The target was the ATP-dependent Clp protease adaptor ClpS from a Phycisphaerales bacterium.

Target sequence: MPQDNESMPIDPPSFEESNETATATPELVEPIMDRLPPYAVLLHNDEVTDMLDVIETITDVTPLNRHRAVEVMLEAHMQGVSLVLTTHRELAELYMEQFESKGLTVTIEPAR

Starting nanobody, with residues numbered sequentially along the chain: EVQLVESGGGLVQAGGSLRLSCVASGITVELRRMAWYRQPPGNERDWVATIFLDVALYADSVKGRFTVSRDNAKNTLYLQMNSLEPEDTATYYCWDHNAKIWGQGTLVTVSS

Co-folded model of the target and the binder:
Amino acid sequence: MPQDNESMPIDPPSFEESNETATATPELVEPIMDRLPPYAVLLHNDEVTDMLDVIETITDVTPLNRHRAVEVMLEAHMQGVSLVLTTHRELAELYMEQFESKGLTVTIEPAR
Amino acid sequence: EVQLVESGGGLVQAGGSLRLSCVASGITVELRRMAWYRQPPGNERDWVATIFLDVALYADSVKGRFTVSRDNAKNTLYLQMNSLEPEDTATYYCWDHNAKIWGQGTLVTVSS
């Protein structure tokens, strides 16, 4: 008797999709991160680039929506650095290159 | 010229609520990174909240109790303060990041 059956919410998906929750839809393949070490993509504070242009760059380069992009930009301004997203190394390196091509400073590091 | 005028401060018992207003002229608050700061008696100004577009960030000490919002038609920024504690006693200031302008402040006193 698998313990995950005991801890799952009632009926997955579709609703379950409902339930999305930990385990269920057949097409819910675990992210690439299960097989590769994750990397954090970090945006650093930028006082030169207009705030709206920073937000647009985040939404153009990454899958983040506008609300999350504004949060990331504000956090970078307030704290010096903000986490944009976590992904596998190769994609993180691509993000870093794309941000740098727009004049923004992004670093990557292994995530926890 | 840019001017910010805070109002709505006063004496309130612990657990009470107040709504502060910051009426702006010379700018359009909708398009500005605006913030609330507070200065407890005898202390430095502390950040309370920042808003840009439709996104707000809050200091940990006020999350869940304070809400920043704005009314673009009245060009006014608001700080709704609920569940006030004596530690919230301070002069509250509105800040426009672009103009680097403070308002005059409005005093909030929270009694035990």
């Amino acid at each position: 008797m698998p313990q995950d059956n005991e801890s799952m919410p009632i009926d997955p998906p579709s609703f379950e999709e409902s339930n999305e929750t930990a385990t269920a839809t057949p097409e819910l393949v675990e992210p690439i991160m299960d097989r590769l070490p994750p990397y954090a993509v970090l945006l650093h504070n930028d006082e030169v680039t207009d705030m709206l242009d920073v937000i647009e760059t985040i939404t153009d380069v990454t899958p983040l929506n506008r609300h999350r992009a504004v949060e990331v930009m504000l956090e970078a301004h307030m704290q010096g650095v903000s986490l944009v997203l976590t992904t596998h190394r190769e994609l993180a390196e691509l993000y870093m290159e794309q941000f740098e091509s727009k004049g923004l400073t992004v670093t990557i590091e292994p995530a926890r | 010229e840019v001017q910010l005028v805070e109002s709505g401060g006063g004496l309130v018992q612990a657990g009470g609520s107040l709504r502060l207003s910051c009426v702006a002229s010379g700018i359009t608050v909708e398009l500005r990174r605006m913030a609330w700061y507070r200065q407890p008696p005898g202390n430095e100004r502390d950040w309370v909240a920042t808003i840009f577009l439709d996104v707000a960030l809050y200091a940990d000490s006020v999350k869940g109790r304070f809400t920043v919002s704005r009314d673009n038609a009245k060009n006014t920024l608001y700080l709704q303060m609920n569940s006030l504690e004596p530690e919230d006693t301070a002069t509250y200031y509105c800040w426009d990041h672009n103009a680097k302008i403070w308002g005059q402040g409005t005093l909030v006193t929270v009694s035990s």

All structures and outcomes described here came from computation, and none was measured in an experiment.

Trial 1 combined R33L in CDR1 with H97E in CDR3. The binder's Arg33 lay against the target's Met51, Leu74 and His77 and hydrogen-bonded to that histidine, while His97 only grazed target Glu47. Predicted binding became much stronger, and this design became the incumbent. Leu33 kept the same neighbours without the hydrogen bond, and Glu97 now met target His77 and bonded to it. The pair probably divided the work well, with a hydrocarbon side chain on the nonpolar patch and a carboxylate at the histidine.

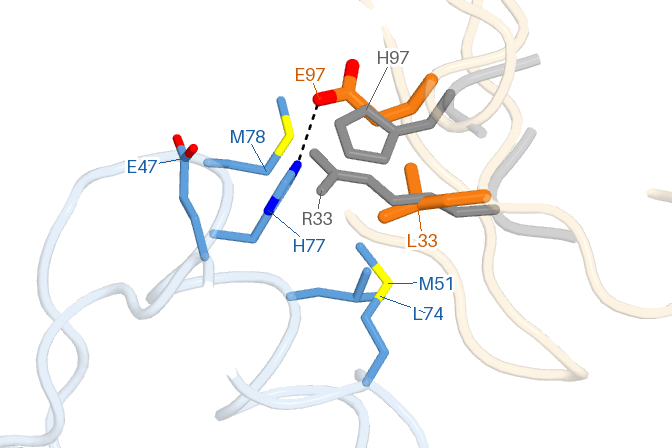
R33L and H97E near target Met51, Leu74 and His77, with old side chains in gray, new ones in orange and target residues in blue. Dashes in these pictures mark polar contacts in a single prediction; the text goes by what most predictions agree on, which may be fewer bonds.

Trial 2 introduced D54P and L57P in CDR2, where Asp54 brushed target Arg66 and Leu57 rested on target Leu74 and Glu75. Predicted affinity decreased sharply, and the complex could not be modelled reliably. Proline restricts the backbone and lacks an amide hydrogen, so either substitution may have distorted the loop or its adjoining strand.

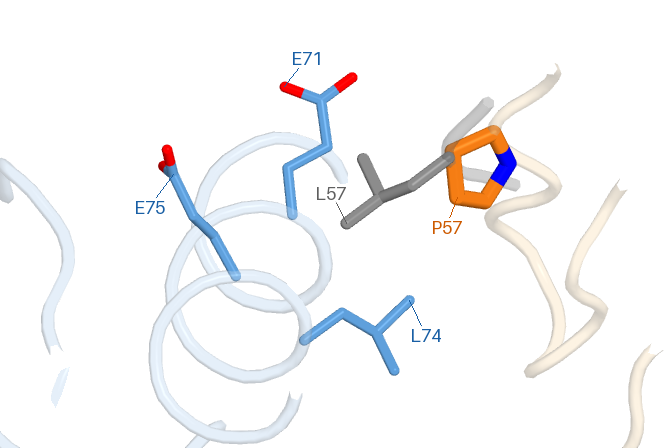
L57P beside target Glu71, Leu74 and Glu75.

Trial 3 paired L53K with L57I. In CDR2, Leu53 lightly touched the target's Leu52, Arg66 and Val70, and Leu57 met its Leu74 and Glu75. The result was far weaker predicted binding. Ile57 added target Met78, but Lys53 only skimmed target Leu52, and the binder's Phe52 lost target Met73. A positive charge near Arg66 may have been unfavorable, though the branched isoleucine could also have contributed.

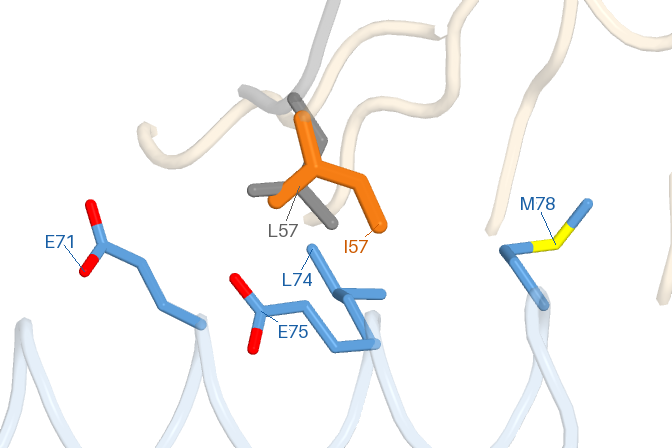
L57I with target Glu71, Leu74, Glu75 and Met78.

Trial 4 made a single CDR2 substitution, T50V, at a threonine that sat against target Met78. Predicted affinity increased, and Val50 was carried forward. The valine reached target Leu74 as well as Met78, and framework Trp47 gained target Gln79, although Leu33 left target His77. Valine is nearly threonine's shape, with a methyl in place of the hydroxyl, so the gain probably came from a better match to the nonpolar surface.

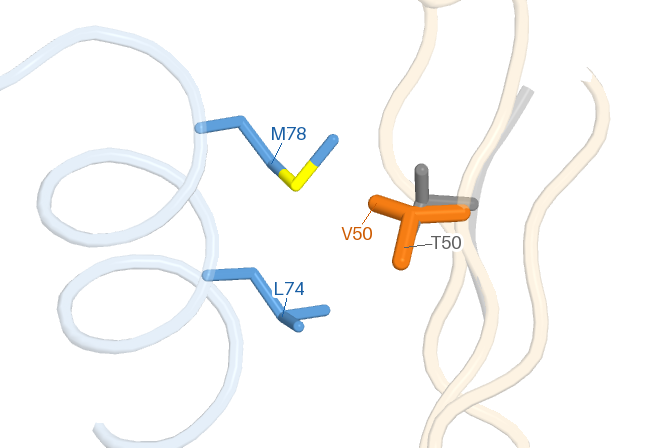
T50V next to target Leu74 and Met78.

Trial 5 brought together F52Y, L53A and V55F in CDR2 with E97D. Phe52 contacted the target's Leu52, Ile55, Met73 and Leu74, and Leu53 grazed its Leu52, Ile55, Arg66 and Val70. Val55 met target His67, Val70 and Glu71, while Glu97 bonded to target His77. Predicted binding was much weaker. Tyr52 traded target Leu52 and Ile55 for Val70, Ala53 had no lasting contact, and Phe55 lost Glu71. Asp97 kept the hydrogen bond, so disrupted CDR2 packing seemed the likelier cause.

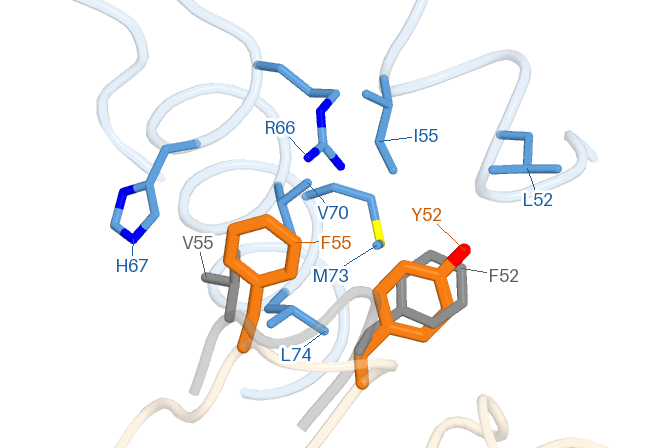
F52Y and V55F among target Leu52, Ile55, His67, Val70, Met73 and Leu74.

Trial 6 tested L33E alone, replacing the leucine that lay on target Met51 and Leu74. Predicted affinity decreased. Glu33 retained both contacts and even added a hydrogen bond to target His77. Stripping water from a carboxylate beside nonpolar residues probably cost more than the bond returned, particularly with the binder's Glu97 already at that histidine.

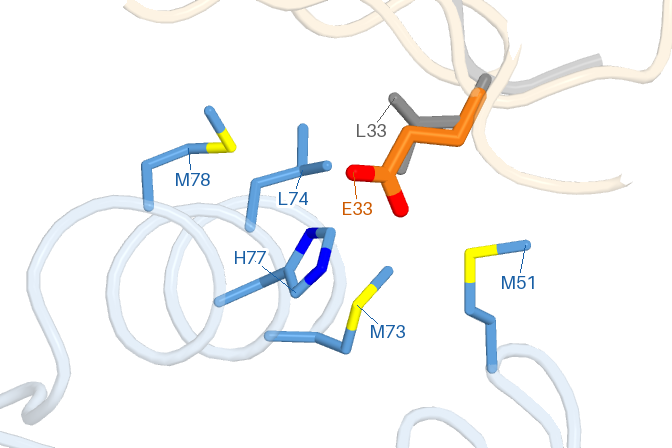
L33E near target Met51, Leu74 and His77.

Trial 7 made A56P and A59T, at CDR2 alanines that had no persistent contact with the target. Predicted binding was stronger, and both substitutions joined the incumbent. Pro56 just reached target Glu71, Thr59 stayed out of contact, and Val55 lost Glu71. These contacts did not explain the gain, although proline may have steadied a useful backbone shape.

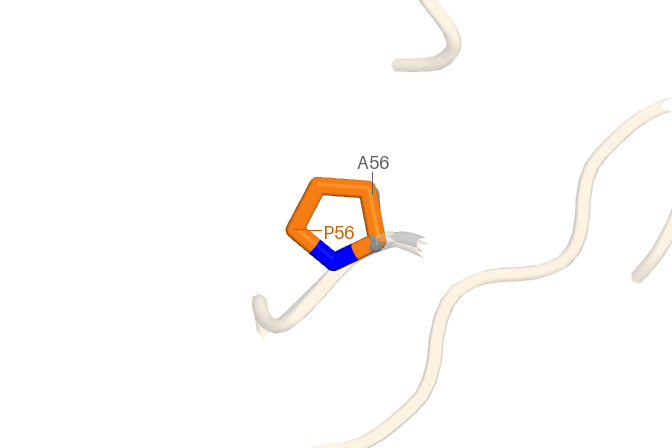
A56P, with the old binder laid onto the new pose and no target residue close enough to draw.

Trial 8 combined F52N with L57P. Phe52 nestled among the target's Met51, Leu52, Ile55, Met73 and Leu74, and Leu57 lay on its Leu74 and Glu75. A large decrease in predicted affinity followed, with no dependable placement of the binder. A small polar asparagine would fill that hydrophobic site poorly, and Pro57 had also been present when the complex could not be modelled in trial 2.

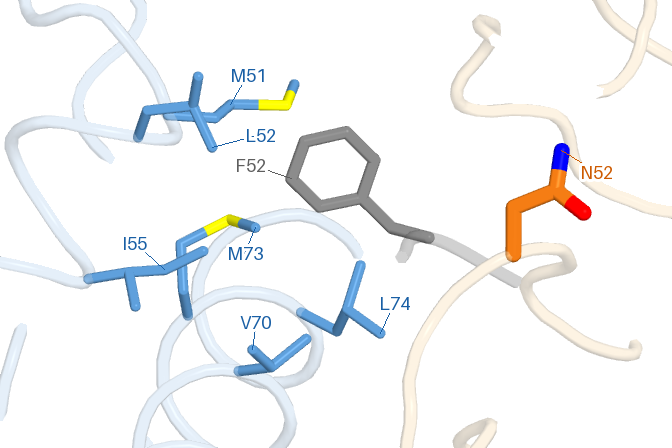
F52N near target Met51, Leu52, Ile55, Met73 and Leu74, with the variant laid onto the earlier design's pose.

Trial 9 introduced F52W and E97W. Phe52 occupied the same hydrophobic site, while Glu97 touched target Met51 and hydrogen-bonded to target His77. Predicted binding weakened greatly. Trp97 still bonded to His77 and added target Met78, but both Trp52 and Leu33 were out of contact with target Leu74. Bulk at position 97 may have levered the binder off that leucine, though the effects of the two tryptophans could not be separated.

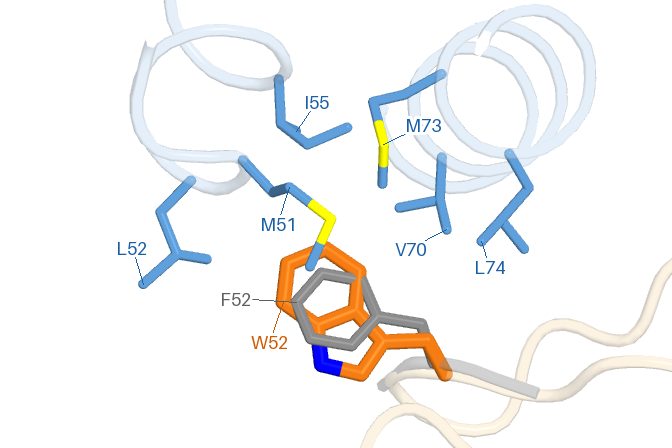
F52W among target Met51, Leu52, Ile55, Met73 and Leu74.

Trial 10 altered CDR2 with V50P, F52I, V55I and P56F. Val50 rested on target Leu74 and Met78, Phe52 filled its hydrophobic site, Val55 met target His67 and Val70, and Pro56 brushed target Glu71. Predicted affinity decreased steeply, and no trustworthy complex emerged. Adding one proline, removing another and losing the aromatic ring at position 52 could each have upset the interface.

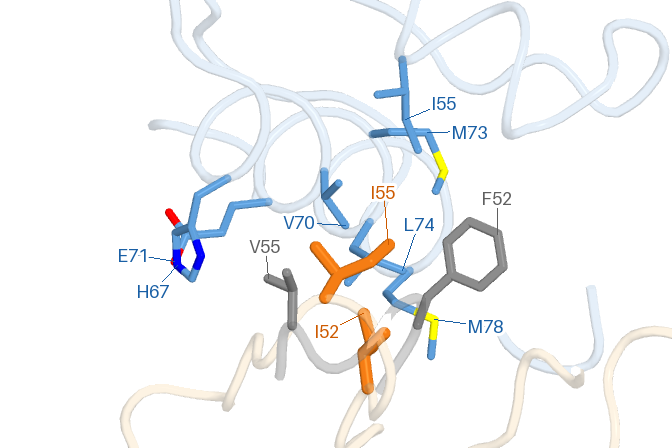
F52I and V55I near target Ile55, His67, Val70, Met73 and Leu74, with the variant laid onto the earlier design's pose.

Trial 11 paired F52V with K100I. Phe52 spanned the target's Met51, Leu52, Ile55, Met73 and Leu74, whereas Lys100 in CDR3 had no stable contact. This variant had far weaker predicted binding. Val52 reached only Leu74, and the binder shifted, parting Leu33 from that leucine and breaking Glu97's bond to target His77. Ile100 stayed clear of the target, so the likelier explanation was that valine, though hydrophobic, was too small.

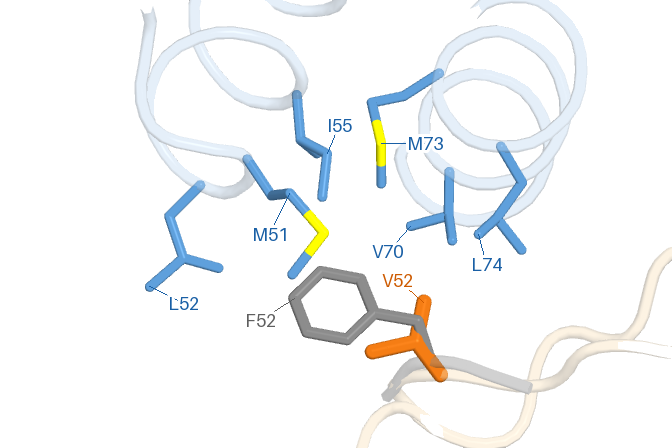
F52V with target Met51, Leu52, Ile55, Met73 and Leu74.

Trial 12 made V50Y and L53W, where Val50 touched target Leu74 and Met78 and Leu53 touched target Leu52. Predicted affinity decreased greatly. Trp53 spread over the target's Leu52, Ile55, Arg66 and Val70, and neighbouring binder residues gained contacts too. However, Tyr50 lost target Leu74, Phe52 lost Met51 and Trp47 lost Gln79. The larger rings may have added contact at the edge while spoiling the central fit.

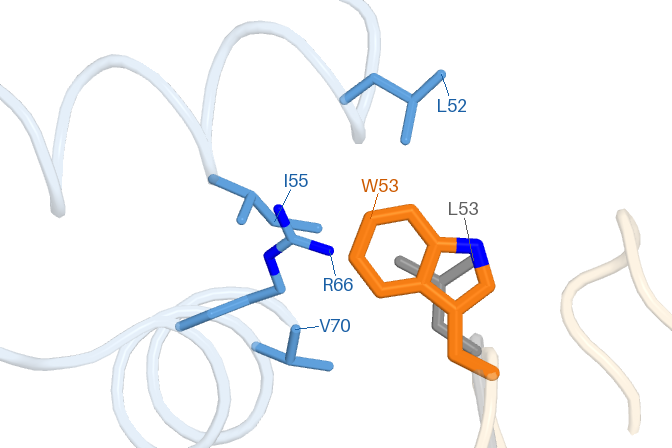
L53W beside target Leu52, Ile55, Arg66 and Val70.

Trial 13 tested L57A alone, shortening the side chain that met target Leu74 and Glu75. Predicted binding was essentially unchanged, and the incumbent stayed. Ala57 kept only Leu74, but in the binder's framework Trp47 gained a hydrogen bond to target Gln79 and Lys63 formed a salt bridge with target Glu75. These polar interactions may have offset the lost packing.

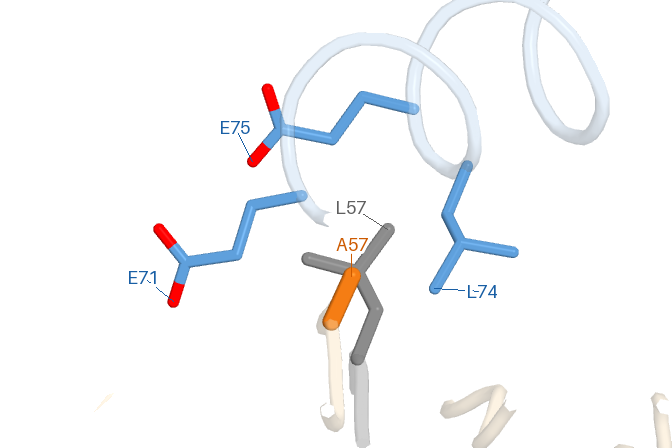
L57A near target Glu71, Leu74 and Glu75.

Trial 14 combined V29I and L31S in CDR1 with F52W and L57A. Val29 and Leu31 had no regular target contact, Phe52 sat in its hydrophobic site, and Leu57 met target Leu74 and Glu75. Predicted affinity increased, and all four substitutions were carried forward. Trp52 contacted the target's Met51, Leu52, Met73 and Leu74, though not Ile55. Ala57 kept Leu74, the framework bonds of trial 13 returned, and Val55 regained target Glu71.

Since L57A alone had been neutral and Ile29 and Ser31 stayed off the target, the broader ring of Trp52 was a plausible source of the gain, but it was never tested alone. The result also suggested that the loss in trial 9 owed more to Trp97 or to that particular combination.

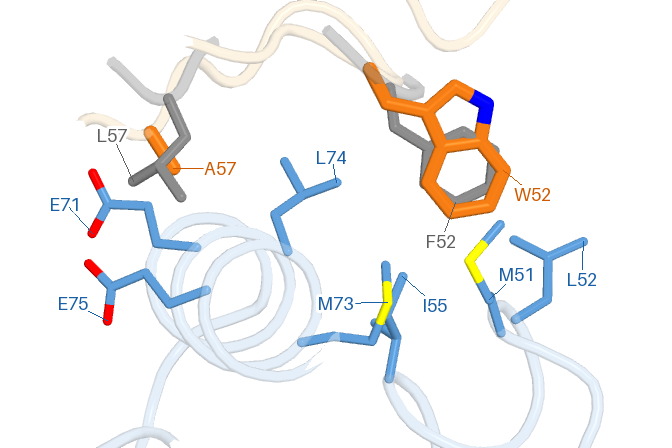
F52W and L57A with target Met51, Leu52, Met73, Leu74 and Glu75.

Trial 15 introduced L33D and V55Y. Leu33 covered target Met51 and Leu74, and Val55 lay against target His67, Val70 and Glu71. Predicted binding was much weaker, and the binder's position became uncertain. Aspartate probably shared the drawback of glutamate in trial 6, while tyrosine may have been too bulky against the target helix.

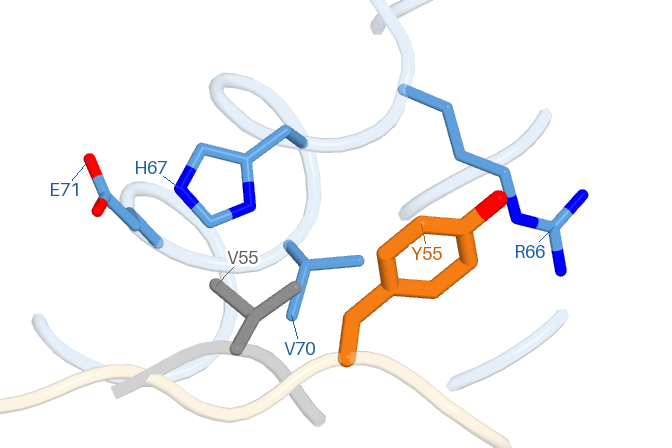
V55Y beside target Arg66, His67, Val70 and Glu71.

Trial 16 paired A35P in CDR1 with L53E. Ala35 grazed target Met78, and Leu53 rested on target Val70. Predicted affinity decreased by a wide margin. Glu53 formed a salt bridge with target Arg66, but Pro35 lost contact and the binder shifted, separating Leu33 from target Leu74, Val50 from Met78 and Trp52 from Met73. Whether the proline or the new charge caused the shift, the salt bridge apparently could not repay the lost packing.

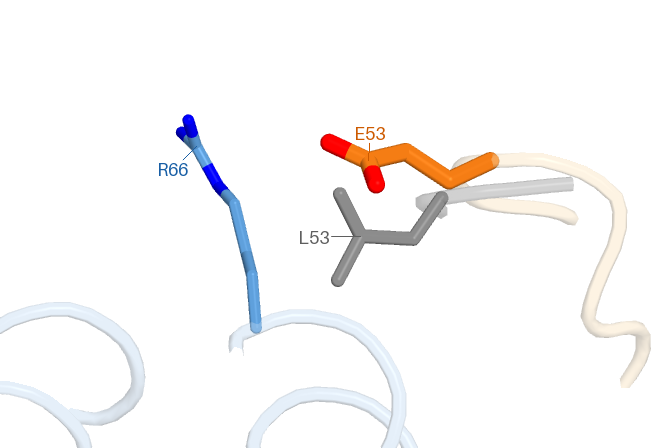
L53E and target Arg66, with the old binder laid onto the new pose.

Trial 17 made V50T, W52F, A57V and E97K. Val50 touched target Leu74 and Met78, Trp52 filled the hydrophobic site, Ala57 met Leu74, and Glu97 bonded to target His77. Predicted binding was weaker. Phe52 kept the tryptophan's partners and Val57 added target Glu71 and Glu75, but Thr50 lost Leu74, and Lys97 touched target Met51 instead of bonding to His77. The framework bonds to target Gln79 and Glu75 also disappeared. Several losses probably added up, including the reversal of trial 4.

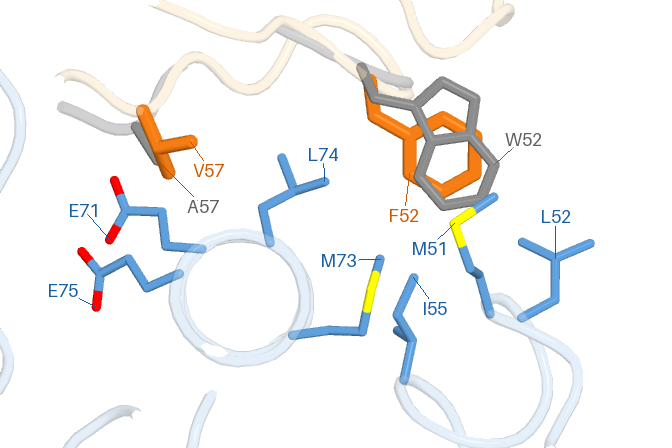
W52F and A57V with target Met51, Leu52, Glu71, Met73, Leu74 and Glu75.

Trial 18 combined L33I with W52K. Both Leu33 and Trp52 contacted target Met51 and Leu74, and the tryptophan also reached target Leu52 and Met73. Predicted affinity decreased sharply. The binder took up a different pose, with Ile33 touching only target His77 and Lys52 only Met51. A charged chain in place of the aromatic ring was the likelier cause, although isoleucine's different branching may have mattered too.

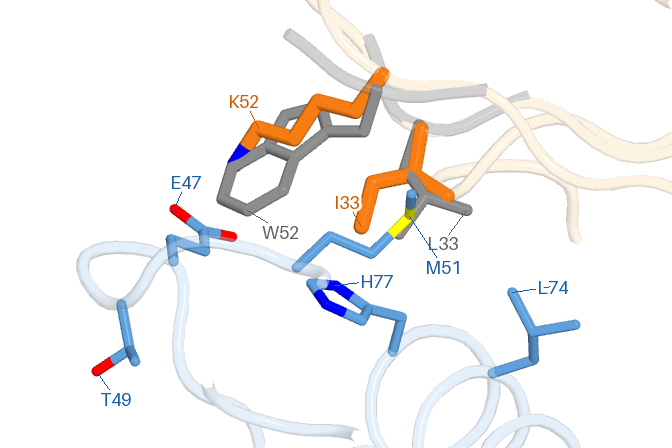
W52K and L33I near target Met51, Leu74 and His77, with the old binder laid onto the new pose.

The best design overall came from trial 14, with a confidently modelled interface and far stronger predicted binding than the start. It carried V29I, L31S, R33L, T50V, F52W, A56P, L57A, A59T and H97E.

Final sequence: EVQLVESGGGLVQAGGSLRLSCVASGITIESRLMAWYRQPPGNERDWVAVIWLDVPAYTDSVKGRFTVSRDNAKNTLYLQMNSLEPEDTATYYCWDENAKIWGQGTLVTVSS

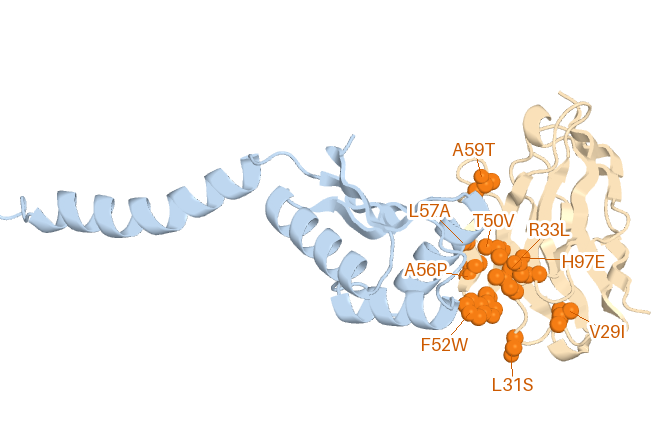
The whole final complex, with the target in pale blue, the binder in pale orange and side chains that differ from the start as orange spheres.

Taken together, the predictions favored a binder that covered the target's nonpolar helical surface around Met51, Leu52, Met73, Leu74 and Met78. On the binder, this called for tryptophan or phenylalanine at position 52, leucine at 33 and valine at 50, all converging on target Leu74, with framework Tyr37 and Trp47 against Met78. The binder's Leu53 and Val55 extended the cover to target Val70, and every variant replacing either fared much worse, though always alongside other substitutions.

Polar interactions were favored around this patch, with the binder's Glu97 bonded to target His77. Alanine sufficed at position 57 and came with links from Trp47 to target Gln79 and from Lys63 to target Glu75.

The predictions argued against charge at binder position 33 and, less directly, against small or polar residues at 52 and bulky rings at 50, 53, 55 or 97. Proline was accommodated at 56, but appeared only in much poorer designs at 35, 50, 54 and 57. Added hydrogen bonds, salt bridges or contacts did not raise predicted affinity when they came at the expense of the hydrophobic fit.